Client: One lysine stands out on this target, because it sits among three acidic residues at the site a nanobody is modelled to cover. The target is a DUF6970 domain-containing protein from Bacteroidota. Here are the two chains, each numbered sequentially from its first residue.
Target sequence: MKYILLMSAGLMIFAACNKSGKITGGSACIKGKVTDFRSGTEICSSGATVKQYTFQSQNVYVFDQGTCGADFARPVLHENCDTLGFLGGIAGNGAINGQHFYDNATYVSTIWSN
Starting nanobody, the first parent sequence: DVQLVESGGGLVNPGGSLRLSCAASGRFFEWKTVGWFRQAPGKEREFVVAIDPDGRTQDAVSLEGRFTISRDNAKNTVYLQINSLRPEDTAVYYCASSGIASRKLVPDPDSYAYWGQGTLVTVSS

Predicted complex (target, then binder):
Amino acid sequence: MKYILLMSAGLMIFAACNKSGKITGGSACIKGKVTDFRSGTEICSSGATVKQYTFQSQNVYVFDQGTCGADFARPVLHENCDTLGFLGGIAGNGAINGQHFYDNATYVSTIWSN
Amino acid sequence: DVQLVESGGGLVNPGGSLRLSCAASGRFFEWKTVGWFRQAPGKEREFVVAIDPDGRTQDAVSLEGRFTISRDNAKNTVYLQINSLRPEDTAVYYCASSGIASRKLVPDPDSYAYWGQGTLVTVSS
């Protein structure tokens, strides 16, 4: 009796692509925040971003940990690293500093993504 | 990547007050929702109160507003003020925090990623 060992190659190559793209913008303190953020264990393995906008005539940065969990909030930081507020979450908040963010912000760039 | 340490528990007389502290270490504490839970002997962990990054709060209705949460992001600390203490408030009190960023103010303990070891509050009779 010859037993044929079917090695089921259930090697799903998990593209654990923590391909940390380069950080391509932001002040020195924003780059520091992005470095800390991308090293965090709670961000999604893909689809996390930091996006720069112009909002109320200032550079602001939206930190998005991705869609692998429910009810994530997206902190919005000023260029000086002050937290201006949070987008999303259970309430679906869309306002920062008294104005609806996406209606009044202009996308500039994605300064980091994974 | 957050450690939580509760303090301020102890023995107190009925009608007394205590302030518990939850000191956090690690990054992004100011982006997190923090909650207080308690567990009396032989009972399940019970929601007490939570605070989000914007300072909004939600408490358990059954506690009749006797429990007040506050936060100091400069010190990475959350406080629980407990007033008009009753013998049934005797429990181990835990603080817990969300993952990186959350405004979720729900009583579900499964919504909290990090937990402290707890501090005992005993209300004498």
The lysine is the target's K33, and the acids are D36, E42 and D71. What meets them?

Consultant: In the starting model, the binder's E30 forms a salt bridge with the target's K33, R27 does the same with D36, and K104 with D71. Near E42 sit the binder's Y114, which hydrogen bonds to it, and D1, whose like charge is a poor match. Between these charges lies a greasy patch, the target's F37, F63, P75, L77 and F86, covered by the binder's W31. All of this, structures and binding effects alike, is computed; it is plausible, but nothing here has been measured.

Client: Evaluate P53W: better binder, worse binder, or equivalent?

Consultant: Worse binder, by prediction. P53 is in CDR2 and packs against the target's F86. W53 still does, so the larger aromatic ring adds no new partner. Meanwhile CDR3 loses ground: R103 no longer reaches F86, and K104 gives up its contact and salt bridge with D71. The bulk of tryptophan may disturb those neighbours. The parent sequence stays as it is.

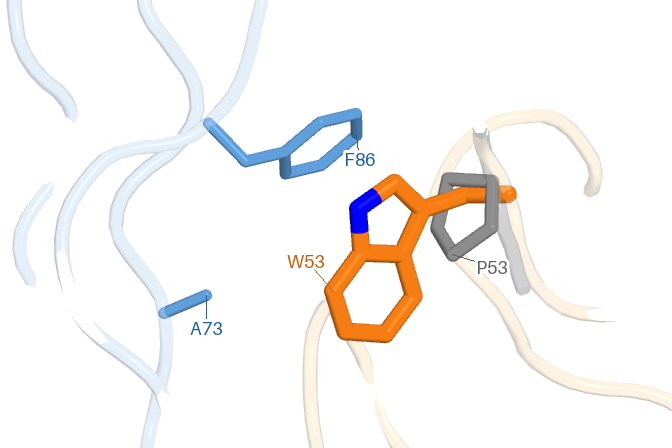
Close-up of P53W, with the old side chain in gray, the new one in orange, and the target's A73 and F86 in blue. In every panel, a dashed line is a polar contact in that particular model; the text counts only contacts that most of the models share.

Client: Should I prioritize K104L when choosing which binders to make?

Consultant: No particular reason; predicted binding is essentially unchanged. K104, in CDR3, packs against the target's D71 and I90 and forms a salt bridge with D71. L104 keeps both packing contacts but, being uncharged, loses the salt bridge. Perhaps leucine's better match to the greasy I90 makes up for the lost charge pairing. The parent sequence keeps K104.

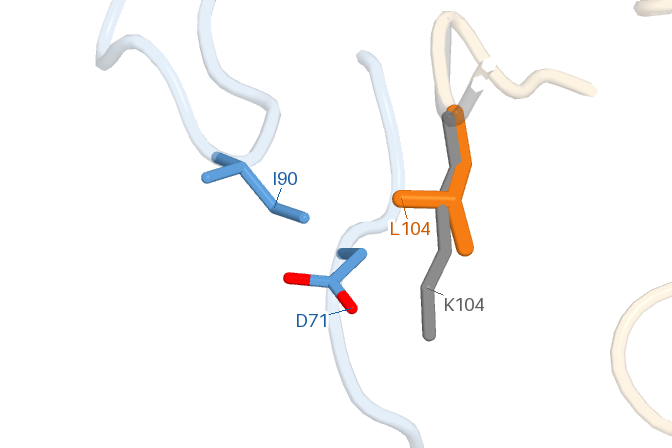
Close-up of K104L, with the target's D71 and I90 drawn.

Client: Is it true that P53V would leave binding to the target unaffected?

Consultant: No, binding would drop, according to the model. P53 rests on the target's F86 from CDR2. With V53 the prediction doesn't settle on a reliable placement, so there are no new contacts to compare. Valine is also small and greasy, so simple chemistry doesn't explain the loss. P53 stays.

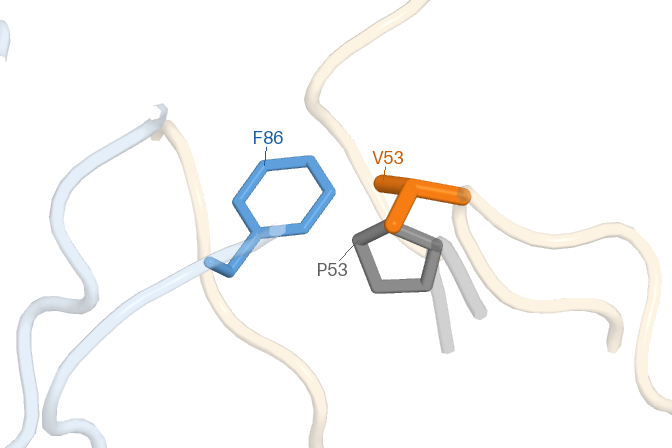
Close-up of P53V, with the target's F86 drawn.

Client: Is W31F a neutral change as far as binding goes?

Consultant: No, it's predicted to be strongly detrimental. W31, in CDR1, packs against the target's F37, F63, P75, L77 and F86, and hydrogen bonds to T83. With F31 the model no longer gives a dependable interface. Phenylalanine is aromatic too, but it is smaller and can't form a side-chain hydrogen bond, so it probably fills the patch less well. The parent sequence keeps W31.

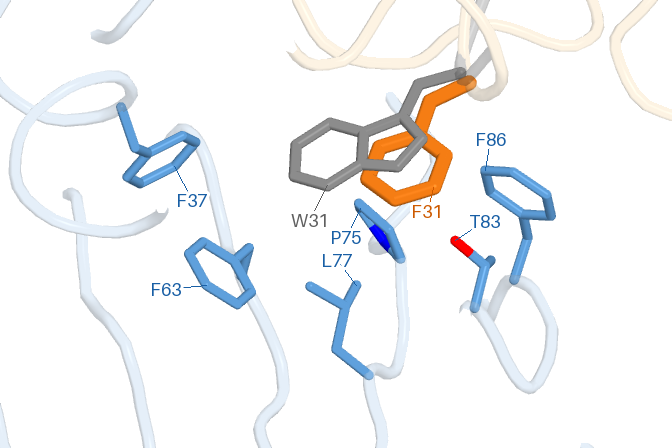
Close-up of W31F, with the target's F37, F63, P75, L77, T83 and F86 drawn.

Client: Evaluate K32R: better binder, worse binder, or equivalent?

Consultant: Better binder, by prediction. K32 is in CDR1, beside W31, and makes only marginal contact with the target's E42. R32 forms a salt bridge with it. Both side chains are positive, so the gain likely comes from arginine's larger, more extended charged group engaging the acid. K32R is carried forward, and the parent sequence now has R32.

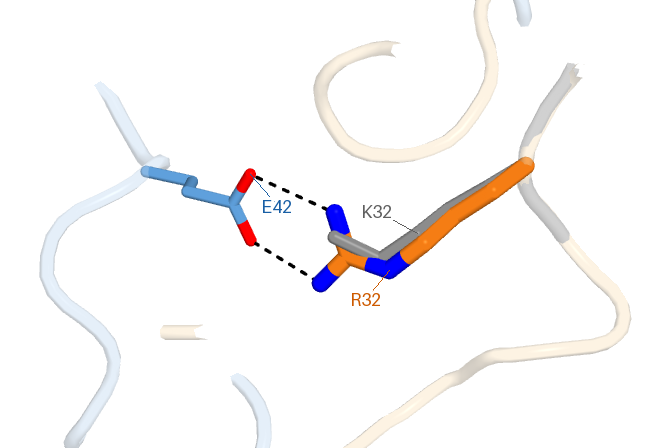
Close-up of K32R, with the target's E42 drawn.

Client: Should I prioritize F28G when choosing which binders to make?

Consultant: No, deprioritize it; predicted binding falls steeply. F28, in CDR1, packs against the target's D36 and F37. Glycine has no side chain to replace that aromatic surface, which probably accounts for much of the loss, and the model finds no trustworthy arrangement for G28. F28 remains.

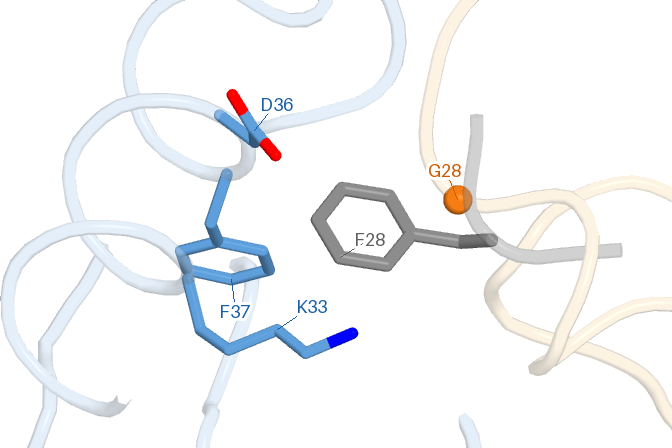
Close-up of F28G, with the target's K33, D36 and F37 drawn.

Client: Is it true that R32N would leave binding to the target unaffected?

Consultant: No, binding would drop sharply in the prediction. R32 is the residue that now forms the salt bridge with the target's E42. Asparagine is polar but shorter and uncharged, so it can't form that bridge, and the modelled interface becomes unreliable. The parent sequence keeps R32.

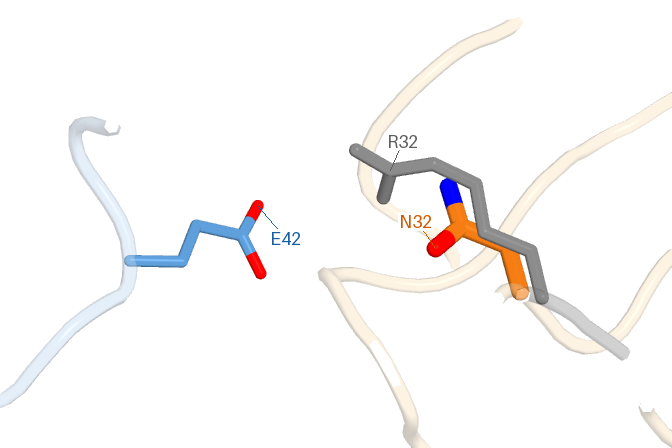
Close-up of R32N, with the target's E42 drawn.

Client: Is R27Y a neutral change as far as binding goes?

Consultant: Yes, neutral by prediction. R27, at the start of CDR1, packs against the target's D36 and hydrogen bonds to S39. Y27 keeps the packing and loses the hydrogen bond, while the neighbouring F28 gains contact with K33. Tyrosine's broad ring may be enough to hold the spot. With no gain, R27 stays.

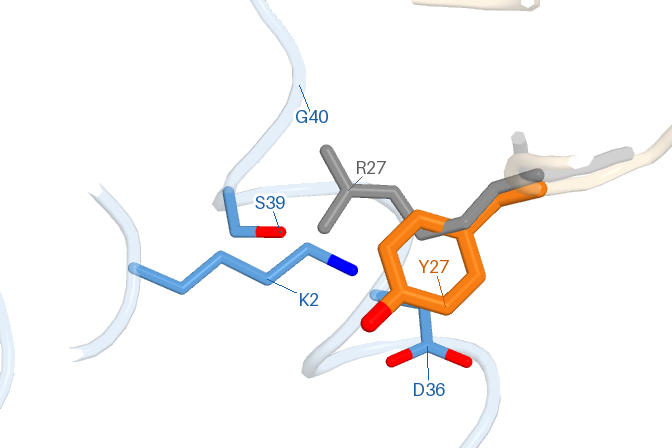
Close-up of R27Y, with the target's K2, D36, S39 and G40 drawn.

Client: Evaluate I100P: better binder, worse binder, or equivalent?

Consultant: Worse binder, and by a wide predicted margin. I100, in CDR3, packs against the target's F37, E42 and Q65, and its backbone hydrogen bonds to E42. With P100 no convincing placement emerges. Proline is smaller and more rigid than isoleucine, so it may upset both the packing and the backbone contact. I100 stays.

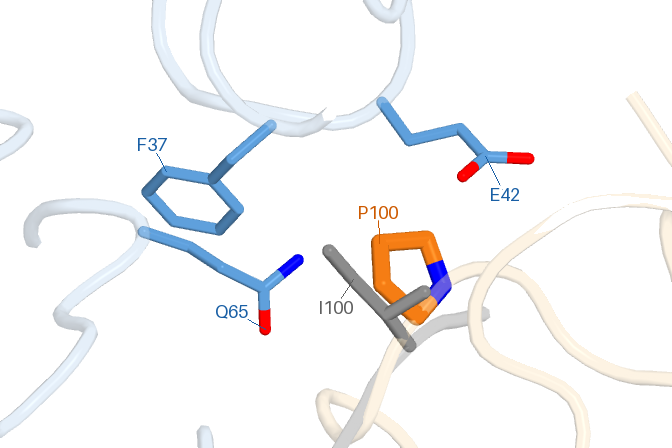
Close-up of I100P, with the target's F37, E42 and Q65 drawn.

Client: Should I prioritize W31M when choosing which binders to make?

Consultant: No, deprioritize it; predicted binding falls heavily. W31 still covers the target's F37, F63, P75, L77 and F86 and hydrogen bonds to T83. Methionine is greasy, but it is slimmer and not aromatic, and the model can't place M31 with any certainty. As with F31, the likely problem is losing tryptophan's broad surface. W31 stays.

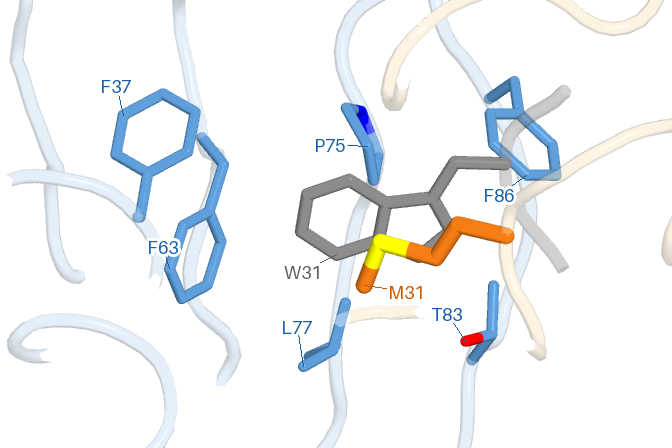
Close-up of W31M, with the target's F37, F63, P75, L77, T83 and F86 drawn.

Client: Is it true that P53W, tried again now that R32 is in place, would leave binding to the target unaffected?

Consultant: No, binding would rise, by prediction. P53 touches only the target's F86, while W53 packs against both A73 and F86, and the backbone of I100 gains a hydrogen bond to Q65. Tryptophan's larger surface probably helps. Before K32R the same mutation was predicted to be worse, and the contacts don't show why R32 would reverse that. P53W is carried forward, so the parent sequence now has R32 and W53.

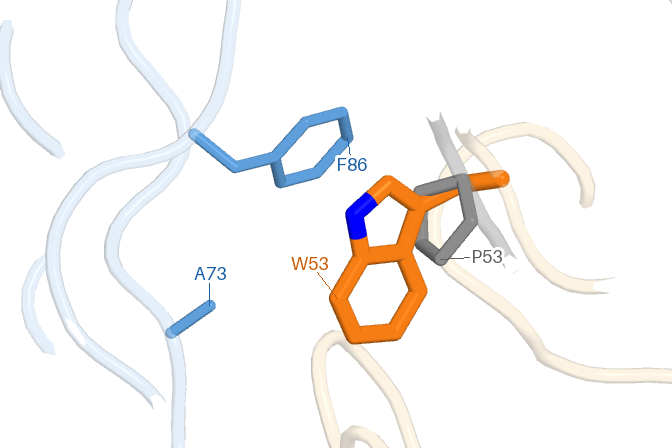
Close-up of P53W on the parent carrying R32, with the target's A73 and F86 drawn.

Client: Is A101S a neutral change as far as binding goes?

Consultant: Yes, neutral in the prediction. A101, in CDR3, pairs backbone to backbone with the target's A73 and packs against A73 and P75. S101 keeps the pairing, and its hydroxyl adds hydrogen bonds to Q65 and to the backbone of A73. Elsewhere, though, D1 loses a hydrogen bond to T41, and I100 loses its backbone bond to Q65. Gains and losses may simply cancel. A101 stays.

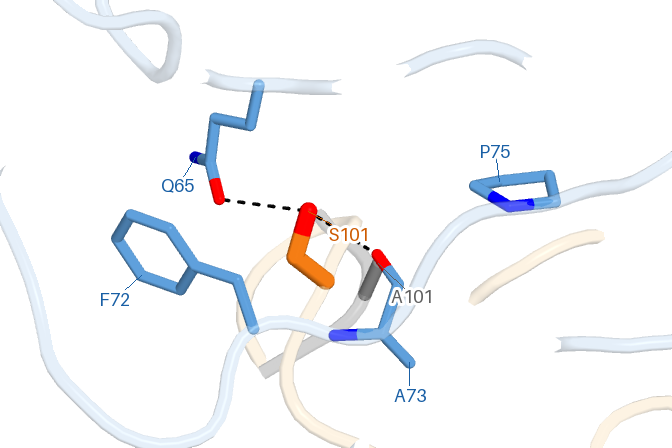
Close-up of A101S, with the target's Q65, F72, A73 and P75 drawn.

Client: Evaluate P109E: better binder, worse binder, or equivalent?

Consultant: Better binder, by prediction, though the contacts don't say why. P109 lies in the later part of CDR3 and has no steady contact with the target, and neither does E109. The mutation swaps a rigid, uncharged residue for a flexible, negative one, but nothing at the interface ties that to the gain. P109E is carried forward, so E109 joins R32 and W53.

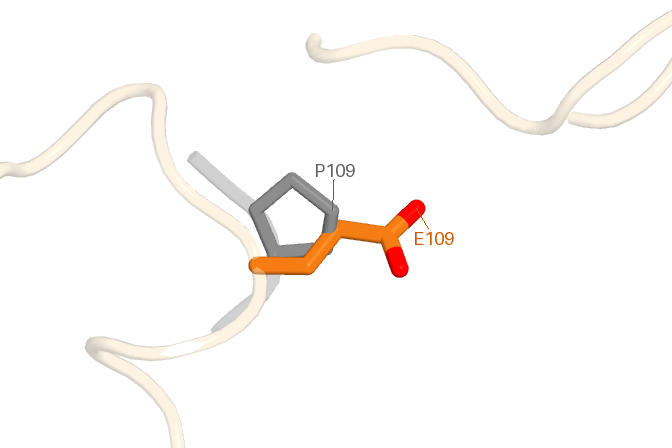
Close-up of P109E, where no target residue is near enough to be drawn.

Client: Should I prioritize R27K when choosing which binders to make?

Consultant: No particular reason; predicted binding is about the same. R27 packs against the target's D36, forms a salt bridge with it and hydrogen bonds to S39. K27 keeps the packing and the salt bridge, as its positive charge allows, but loses the bond to S39. That bond was also missing in the equivalent R27Y design, so it probably matters little. R27 stays.

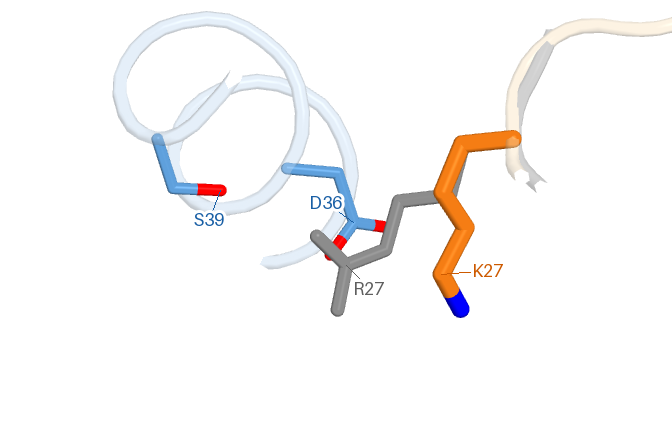
Close-up of R27K, with the target's D36 and S39 drawn.

Client: Is it true that F28Y would leave binding to the target unaffected?

Consultant: No, binding would drop sharply, by prediction. Y28 still packs against the target's D36 and F37, and even gains side-chain hydrogen bonds to the backbone of K33 and F37. But R27 loses its salt bridge with D36, and S102 and R103 lose their contacts with F72 and I90. The added hydroxyl may come at its neighbours' expense, though these changes hardly explain so large a fall. F28 stays.

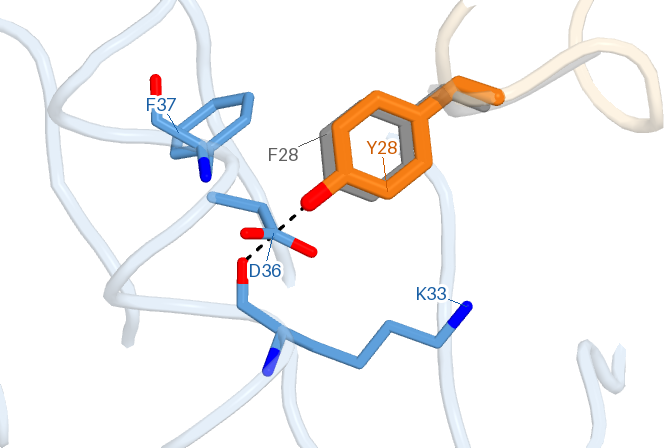
Close-up of F28Y, with the target's K33, D36 and F37 drawn.

Client: Is F28I a neutral change as far as binding goes?

Consultant: No, it's predicted to be detrimental. I28 packs against the same target residues as F28, D36 and F37, and R27 even picks up new contacts with the backbone of D36 and F37 and with G40. The listed contacts therefore don't explain the loss; the missing aromatic ring is one possible reason. F28 stays.

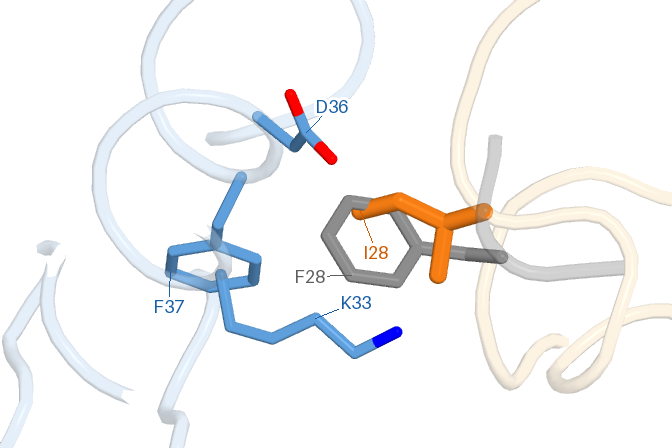
Close-up of F28I, with the target's K33, D36 and F37 drawn.

Client: Which design is the overall best, then?

Consultant: The parent sequence as it now stands, with K32R, P53W and P109E. It is predicted to bind far better than the starting nanobody, and its modelled interface is confident.
Final nanobody: DVQLVESGGGLVNPGGSLRLSCAASGRFFEWRTVGWFRQAPGKEREFVVAIDWDGRTQDAVSLEGRFTISRDNAKNTVYLQINSLRPEDTAVYYCASSGIASRKLVPDEDSYAYWGQGTLVTVSS

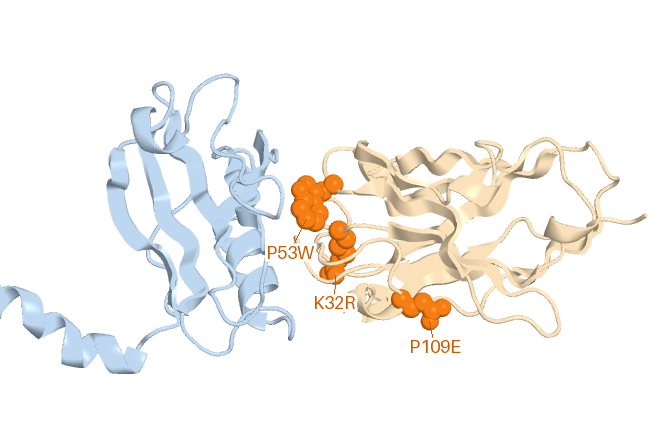
The whole final complex, target in pale blue and binder in pale orange, with the side chains that differ from the start as orange spheres.

Client: What does this target want from a binder?

Consultant: The predictions favor a large aromatic anchor in CDR1. W31 covers the greasy patch around the target's F37 and F86, and neither phenylalanine nor methionine replaces it. Position 28 favors phenylalanine itself: glycine, tyrosine and isoleucine all fare worse.

Position 32 favors arginine, facing the target's E42; lysine is weaker and asparagine much weaker. Position 53 favors tryptophan, but only once R32 is present, and valine fares worse than proline in the one background where it is tried. At position 100, keep isoleucine and avoid proline.

Other positions are more forgiving. Arginine, lysine and tyrosine are about equal at 27, as are alanine and serine at 101. At 104, leucine matches lysine, though only in the starting background. Glutamate at 109 is favored for reasons the contacts don't reveal.

E30 facing the target's K33 and Y114 facing E42 look well matched, but no mutation tests them. Above all, avoid trimming the CDR1 aromatics, and don't judge a design by its contact list alone: F28Y gains hydrogen bonds and is still predicted to bind far worse.